Designing a minibinder against a DUF4864 protein

The starting design is a 63-residue minibinder with two helices joined by a loop. It lies across its target, a DUF4864 domain-containing protein from a Frankiaceae bacterium.

Target sequence: MTESGSSTPSTGPVAPSPALSPSAVVLAQLEGLRFEPSDGDGAGPGMLSVWAFASPGNREATGPVDRFASMLRSPLYRGLLEHRAAQLGPPRVMGEQAQQEVLVLTADDRTMGFTWVLGRQSDPPYAGCWMTDGVLRHPEEGER

Starting binder: MRIVIEDPDYDIREFLERLRRLLEEYEKNPGWFPSPELRRAEIRFLERLIARVEARLEAEEAA

Backbone model:
């Protein structure tokens, strides 16, 4: 219960839920990133949607959220921001790990590949939820 | 053995080789990351993932 007396936060982006498939988790994150300005500062709403699905271990390694945002604005990941299109490959599930390949057309018309690595959580508060343990960016042909 | 591969077209050896190549690229390219600390975090994640995939491959070959 908040001090303001508000009993319910406003409806926001999709949150972790055991009902969400690995692909649904990734799609929610991609939708947020599609509308995150490339030239912004800090964590806007799109980056907060990605952060919401970051597993506890991922958050501990890359947090707090402003540090996480700097990673998303880095050369490694910035192609996700304001992307023009994304195409998901088939998800691959291996026990409590899932992998979701994504092909992205960036705002500057480059094609970049990513793999979301998801872990199904066993402990509260996210028991049963697929959450992001990490995102791998595929090397581009000719990239130094 | 409790390791289950749920995608019959999944090629764990190809995935492992891609991960190893990516680790080499991350090690060669510190400028891809906003800080040495975040680079180290990503490298640790990748190293742990590689080890987990190696263990699964060994379990499959022993079966």
């Amino acid at each position: 219960m908040t001090e303001s007396g508000s009993s319910t936060p406003s409806t926001g982006p999709v949150a972790p839920s055991p009902a969400l498939s690995p692909s649904a988790v990734v799609l929610a994150q991609l939708e947020g990133l599609r509308f995150e300005p490339s030239d912004g500062d800090g964590a806007g709403p799109g980056m907060l949607s990605v952060w919401a699905f970051a597993s506890p271990g991922n958050r501990e390694a890359t947090g707090p959220v402003d540090r996480f945002a700097s990673m998303l604005r880095s050369p490694l990941y910035r192609g996700l921001l304001e992307h023009r299109a994304a195409q998901l490959g088939p998800p691959r599930v291996m026990g409590e790990q899932a992998q979701q390949e994504v092909l992205v057309l960036t705002a500057d018309d480059r094609t970049m590949g990513f793999t979301w690595v998801l872990g199904r959580q066993s402990d509260p508060p996210y028991a049963g939820c697929w959450m992001t343990d990490g995102v791998l960016r595929h090397p581009e042909e000719g990239e130094r | 053995m409790r390791i289950v591969i749920e995608d019959p077209d999944y090629d764990i050896r190809e995935f492992l080789e891609r991960l190893r190549r990516l680790l080499e690229e991350y090690e060669k390219n510190p400028g891809w990351f906003p800080s040495p600390e975040l680079r180290r975090a990503e490298i640790r994640f990748l190293e742990r993932l590689i080890a987990r995939v190696e263990a699964r491959l060994e379990a499959e070959e022993a079966a």

The binder's first helix runs past the target's Arg92, Gln99 and Pro139. The connecting loop rests against target Met71 and Leu76, and the second helix covers strand residues including Val117 and Leu136. All structures and outcomes here are computed from models of the complex, not measured. Each step makes one or more swaps in the parent sequence, the best design so far.

1. Q: The binder's loop residue Trp32 makes backbone hydrogen bonds to target Ser74 and Leu76, while Phe33 leans on Met71 and Leu76. What follows from Trp32 to Arg with Phe33 to Thr? A: The variant scores far below the parent and cannot be placed reliably on the target. Losing both rings probably uncovers a hydrophobic patch, though the swaps cannot be judged separately.

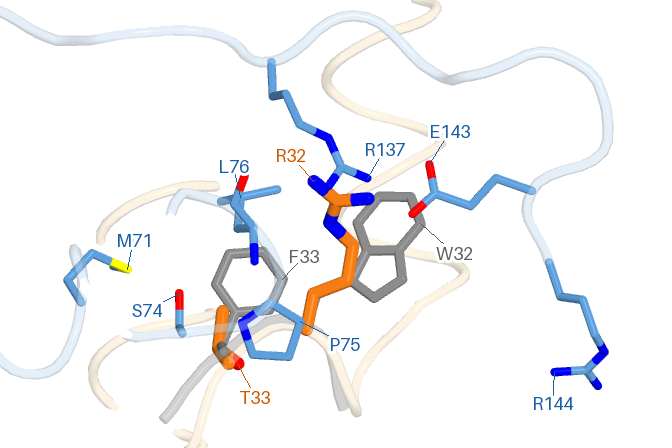
Trp32 to Arg and Phe33 to Thr, overlaid on the parent's pose near Met71, Ser74 and Leu76, with old side chains gray, new ones orange and target residues blue. Only one of the repeated predictions is pictured each time, with dashes for its possible hydrogen bonds; the discussion ignores those that don't recur across predictions.

2. Q: Binder Leu38, in the second helix, touches target Thr62, Arg67 and Met71. What about Leu38 to Arg, together with Phe33 to Tyr in the loop? A: The pair is predicted to diminish binding sharply, and no dependable pose emerges. A positive charge beside Arg67 may be repelled, or the added hydroxyl may fit poorly by Met71 and Leu76.

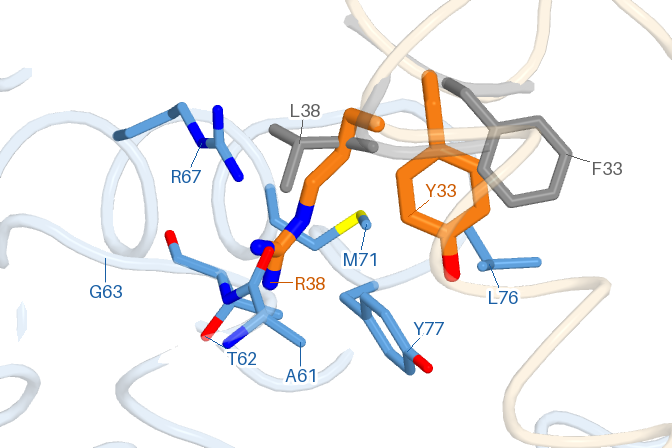
Leu38 to Arg and Phe33 to Tyr, overlaid on the parent's pose near target Arg67, Met71 and Leu76.

3. Q: Binder Arg21, in the first helix, grazes target Pro139, while Glu42, in the second, contacts Met71 and hydrogen-bonds to Tyr77. How do Arg21 to Ala and Glu42 to Asp fare? A: The design ranks lower, with an uncertain pose. The shorter Asp may not reach Tyr77, but the Ala could also contribute.

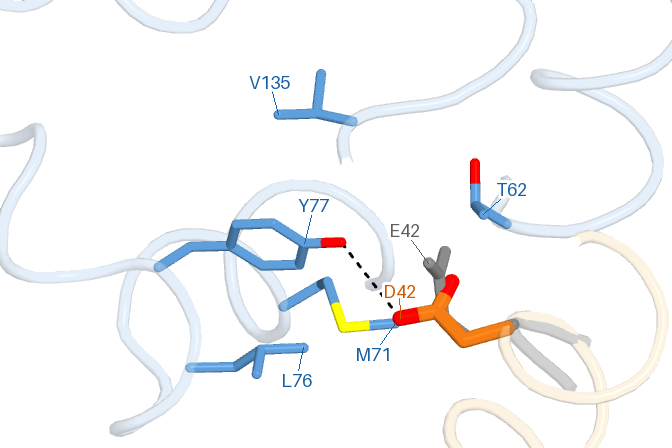
Glu42 to Asp near target Met71 and Tyr77.

4. Q: Binder Arg18, in the first helix, forms a salt bridge with target Glu101. Arg56, late in the second, touches Met94 and hydrogen-bonds to its backbone. What comes of Arg18 to Tyr with Arg56 to Glu? A: The pair is predicted to be tolerated, without gain. Tyr18 meets target His138 through packing and a hydrogen bond, Glu56 still touches Met94, and binder Arg52 takes over the backbone bond. These contacts may offset those lost.

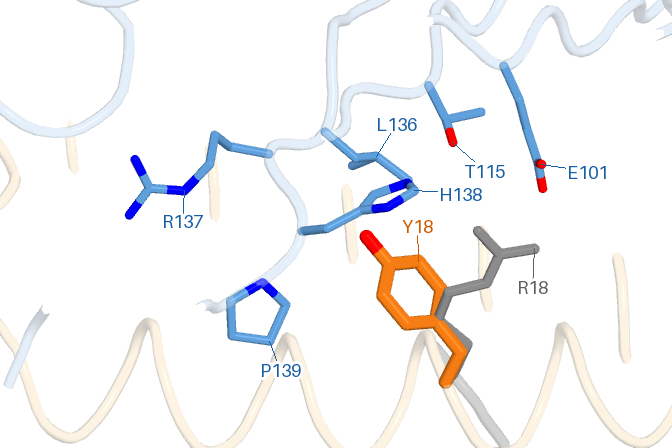
Arg18 to Tyr among target Glu101, His138 and Pro139.

5. Q: What does Arg56 to Ile do by itself at that Met94 contact? A: The modelled interaction is about unchanged. Ile56 makes no lasting contact with the target, suggesting that the arginine adds little.

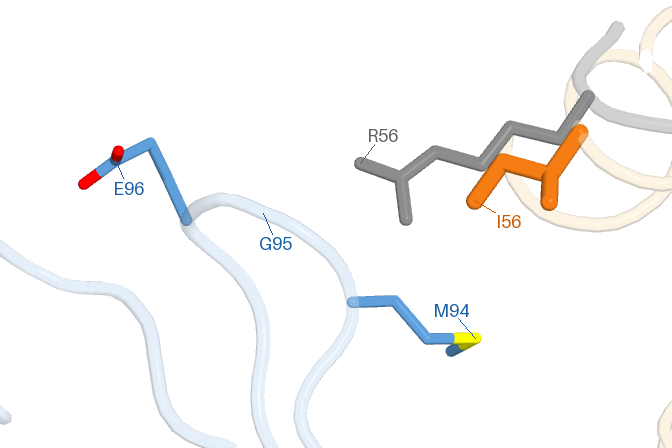
Arg56 to Ile beside target Met94, Gly95 and Glu96.

6. Q: What happens with Glu42 to Phe, where the binder meets target Met71 and Tyr77? A: The swap is predicted to be very damaging, leaving no trustworthy pose. Phe cannot keep the hydrogen bond to Tyr77, and its ring may crowd the site.

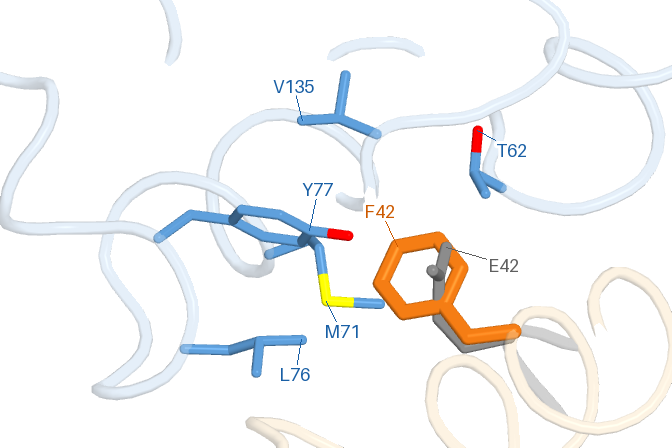
Glu42 to Phe, overlaid on the parent's pose near target Met71 and Tyr77.

7. Q: Binder Tyr10, early in the first helix, lies against target Arg92 and Met94. How does Tyr10 to Phe do alongside Glu42 to Gln at the Tyr77 contact? A: The variant scores below the parent, and its placement is unreliable. Gln can still form hydrogen bonds and Phe keeps the ring, so the cause is unclear.

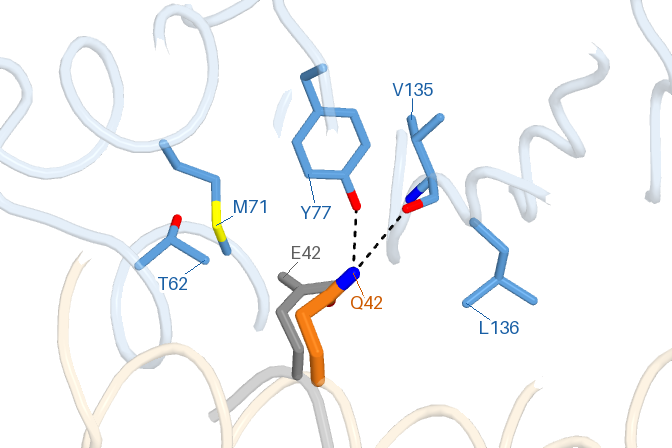
Glu42 to Gln near target Met71, Tyr77 and Val135.

8. Q: What about Tyr10 to Trp, beside target Arg92 and Met94, with Arg18 to Phe at the Glu101 salt bridge? A: The pair is predicted to boost binding, and this becomes the parent sequence. Trp10 keeps the same partners, while Phe18 rests on target His138 and Pro139. Rings pack well against histidine and proline, which may outweigh an exposed salt bridge, but neither swap is isolated here.

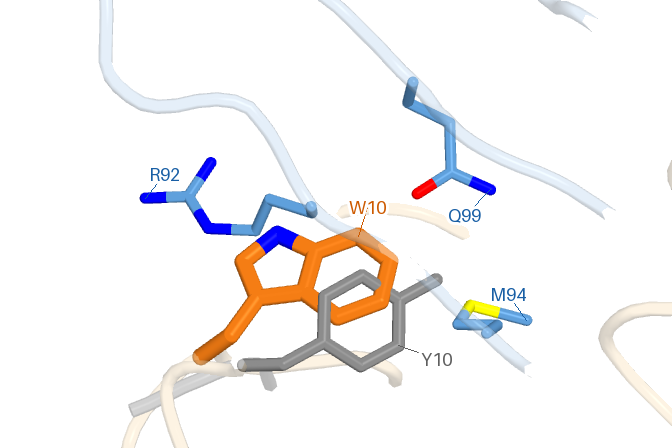
Tyr10 to Trp beside target Arg92, Met94 and Gln99.

9. Q: Binder Arg52, in the second helix, only brushes target Gln97. What is the effect of Arg52 to Ala? A: The modelled interaction gets weaker. Ala52 has no stable contact, and binder Leu49 loses target Val117, although Trp10 gains Gln99 and Arg21 settles on Pro139. The arginine may help seat its helix.

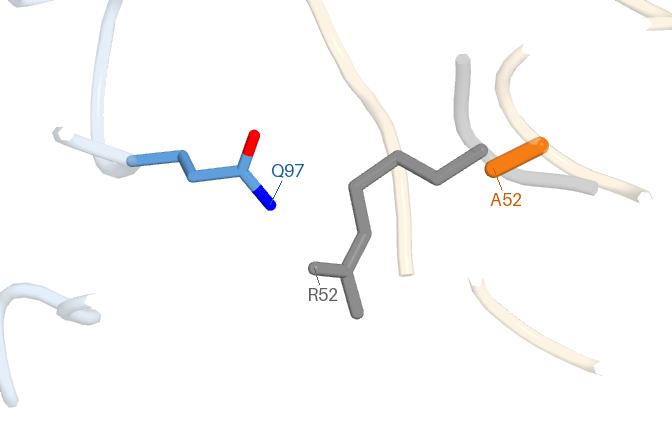
Arg52 to Ala near target Gln97.

10. Q: Binder Val4, in the N-terminal tail, scarcely reaches target Val93. How does Val4 to Pro fare? A: It ranks higher and joins the parent sequence. Pro4 has no regular partner on the target, so contacts do not explain the gain. Proline might restrain the tail.

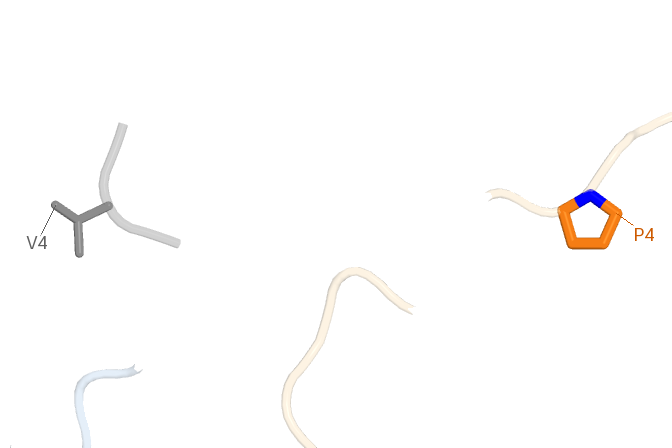
Val4 to Pro, with the old binder overlaid on the new pose and no target residue close enough to show.

11. Q: Binder Ile3 and Ile5 make no persistent target contacts at this stage, while Leu22, in the first helix, sits on Leu136 and Pro139. What do Ile3 to Leu, Ile5 to Ser and Leu22 to Ile do together? A: They are predicted to be advantageous, and all are carried forward. Ile22 keeps the same partners, and both tail positions stay free. A better fit at 22 or a less greasy tail could be responsible.

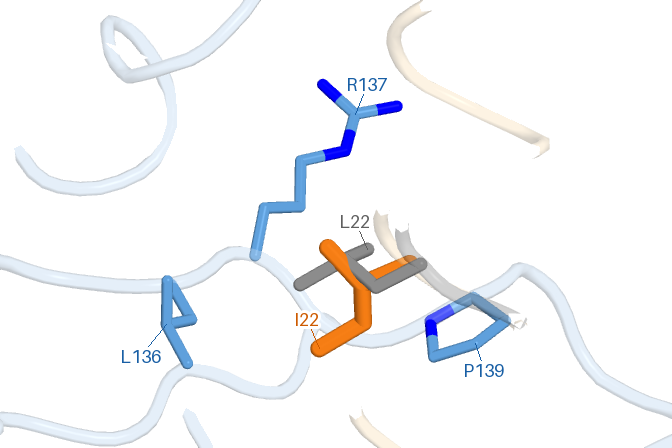
Leu22 to Ile against target Leu136, Arg137 and Pro139.

12. Q: Binder Glu6, in the tail, now has no steady partner, and Leu49, in the second helix, contacts target Val117. What follows from Glu6 to Asp with Leu49 to Tyr? A: The variant scores level with the parent. Asp6 stays free, Tyr49 touches Val117 and Leu136 and hydrogen-bonds to Gln99, and binder Ile22 adds target Arg137 and His138. There seems to be room for a ring, but the extra contacts bring no predicted benefit.

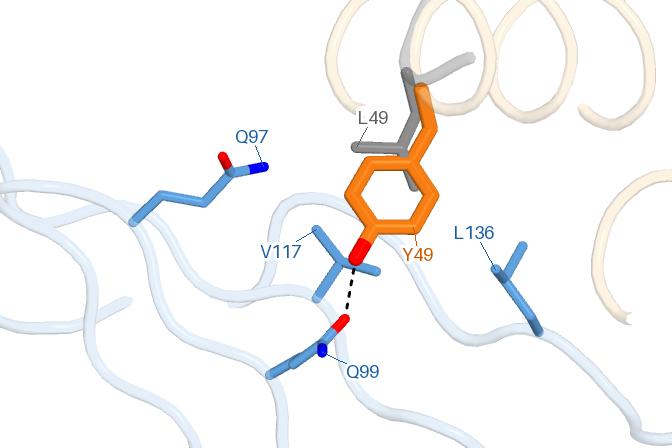
Leu49 to Tyr among target Gln99, Val117 and Leu136.

13. Q: Binder Tyr26, in the first helix, touches target Leu76 and now hydrogen-bonds to the backbone of Arg137. What does Tyr26 to Phe do? A: It is predicted to diminish binding. Phe26 lies against Leu76 and Leu136 but lacks the hydroxyl, so the lost hydrogen bond is the likely cause.

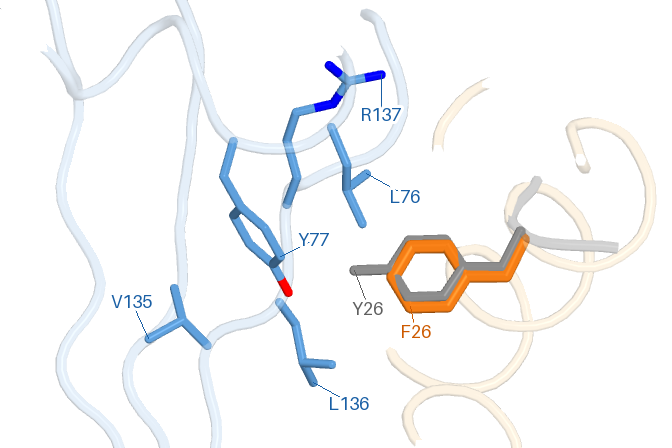
Tyr26 to Phe near target Leu76, Leu136 and Arg137.

14. Q: How does Arg21 to Glu fare, at the binder's glancing contact with target Pro139? A: The ranking holds about steady. Glu21 contacts Pro139 and Arg144, and this peripheral position appears to accept either charge.

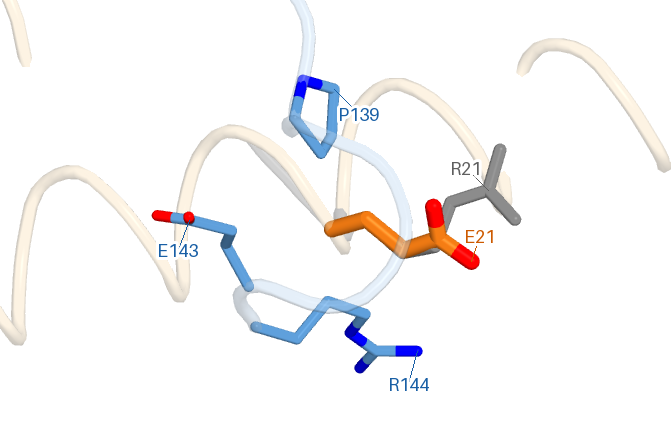
Arg21 to Glu near target Pro139, Glu143 and Arg144.

15. Q: Binder Trp10 no longer holds a steady contact, while Leu38 still meets target Thr62, Arg67 and Met71. What about Trp10 to Tyr with Leu38 to Met? A: The pair is predicted to be neutral. Tyr10 also stays free, Met38 keeps Arg67 and Met71 but not Thr62, and binder Pro34 loses target Ser70. A flexible nonpolar chain seems an adequate substitute at 38.

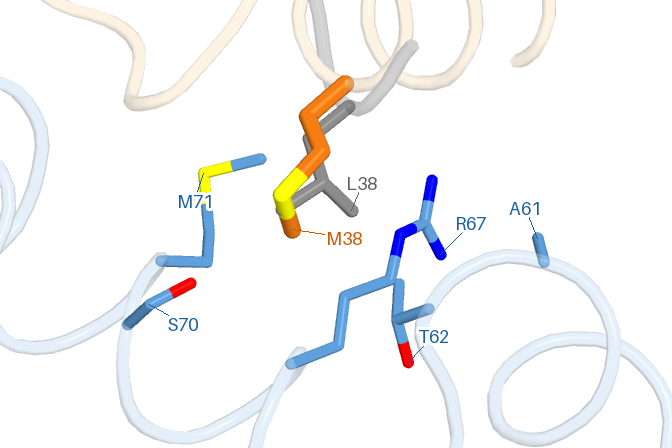
Leu38 to Met among target Thr62, Arg67 and Met71.

16. Q: Binder Phe15, in the first helix, touches target Gln99, Glu42 bonds to Tyr77, and Arg56 rests on Met94. What comes of Phe15 to Tyr, Glu42 to Gln and Arg56 to Ala? A: The modelled interaction hardly changes. Tyr15 retains Gln99, Gln42 preserves both the Met71 contact and the Tyr77 bond, and Ala56 loses touch. Position 42 may need reach and hydrogen bonding more than charge, so the drop in step 7 could reflect Phe10 or the earlier parent.

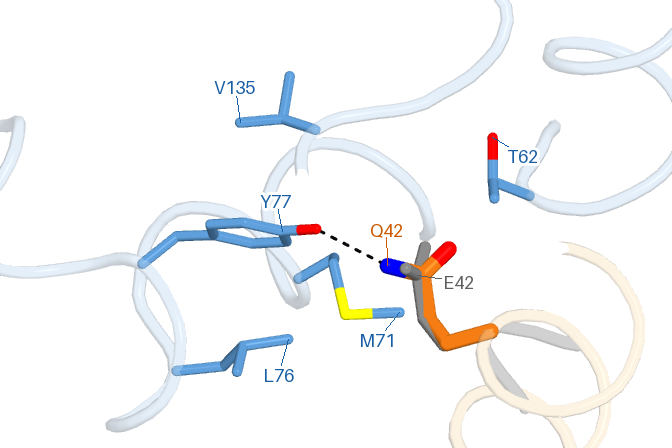
Glu42 to Gln beside target Met71, Leu76 and Tyr77.

17. Q: With binder Trp10 lacking a steady partner, what does Trp10 to Tyr do alone? A: It ranks alongside the parent. Tyr10 contacts target Arg92 and Met94. Either ring appears to serve, hinting that Phe18 mattered more in step 8, though the parent has changed since.

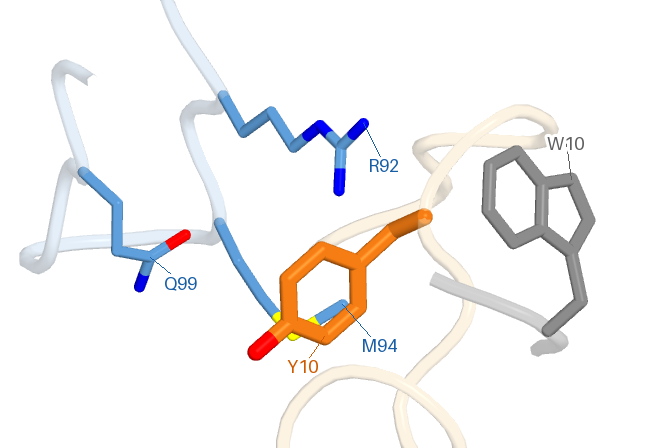
Trp10 to Tyr near target Arg92, Met94 and Gln99, with the old binder overlaid on the new pose.

The best design is the parent sequence from step 11, which ranks far above the start and has a confidently predicted interface. It carries Ile3 to Leu, Val4 to Pro, Ile5 to Ser, Tyr10 to Trp, Arg18 to Phe and Leu22 to Ile.

Final binder: MRLPSEDPDWDIREFLEFLRRILEEYEKNPGWFPSPELRRAEIRFLERLIARVEARLEAEEAA

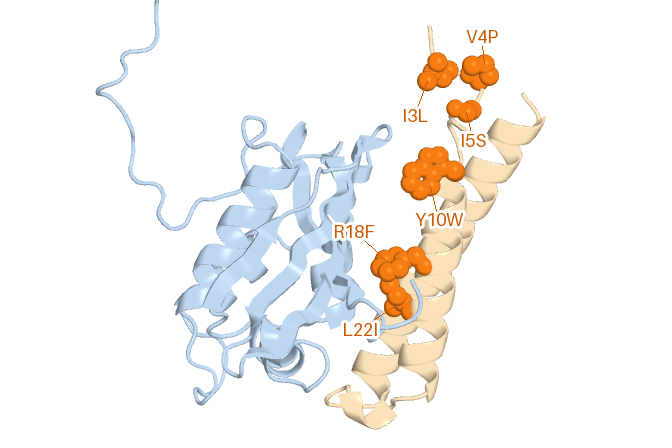
The final complex, with the target pale blue, the binder pale orange and side chains that differ from the start as orange spheres.

The predictions favor a binder that covers the target's Met71 and Leu76 patch with the loop residues Trp32, Phe33 and Pro34, and with Leu or Met at 38. Along the target's strands, binder Phe45, Leu46 and Leu49 supply nonpolar cover for Val117 and Leu136, though only 49 is varied here. Near target His138 and Pro139, the favored design has an aromatic ring at 18 and a branched hydrophobic residue at 22.

Two hydrogen bonds appear worth keeping: binder Tyr26 to the backbone of target Arg137, and Glu42 (or Gln, in the later parent) to target Tyr77. The models also prefer Pro at 4 and Arg at 52 despite little direct contact, while positions 21 and 56 allow more freedom. They argue against Phe at 26 or 42 and Ala at 52. On the evidence of combined swaps only, also avoid removing both loop rings, placing Arg at 38 or shortening 42 to Asp.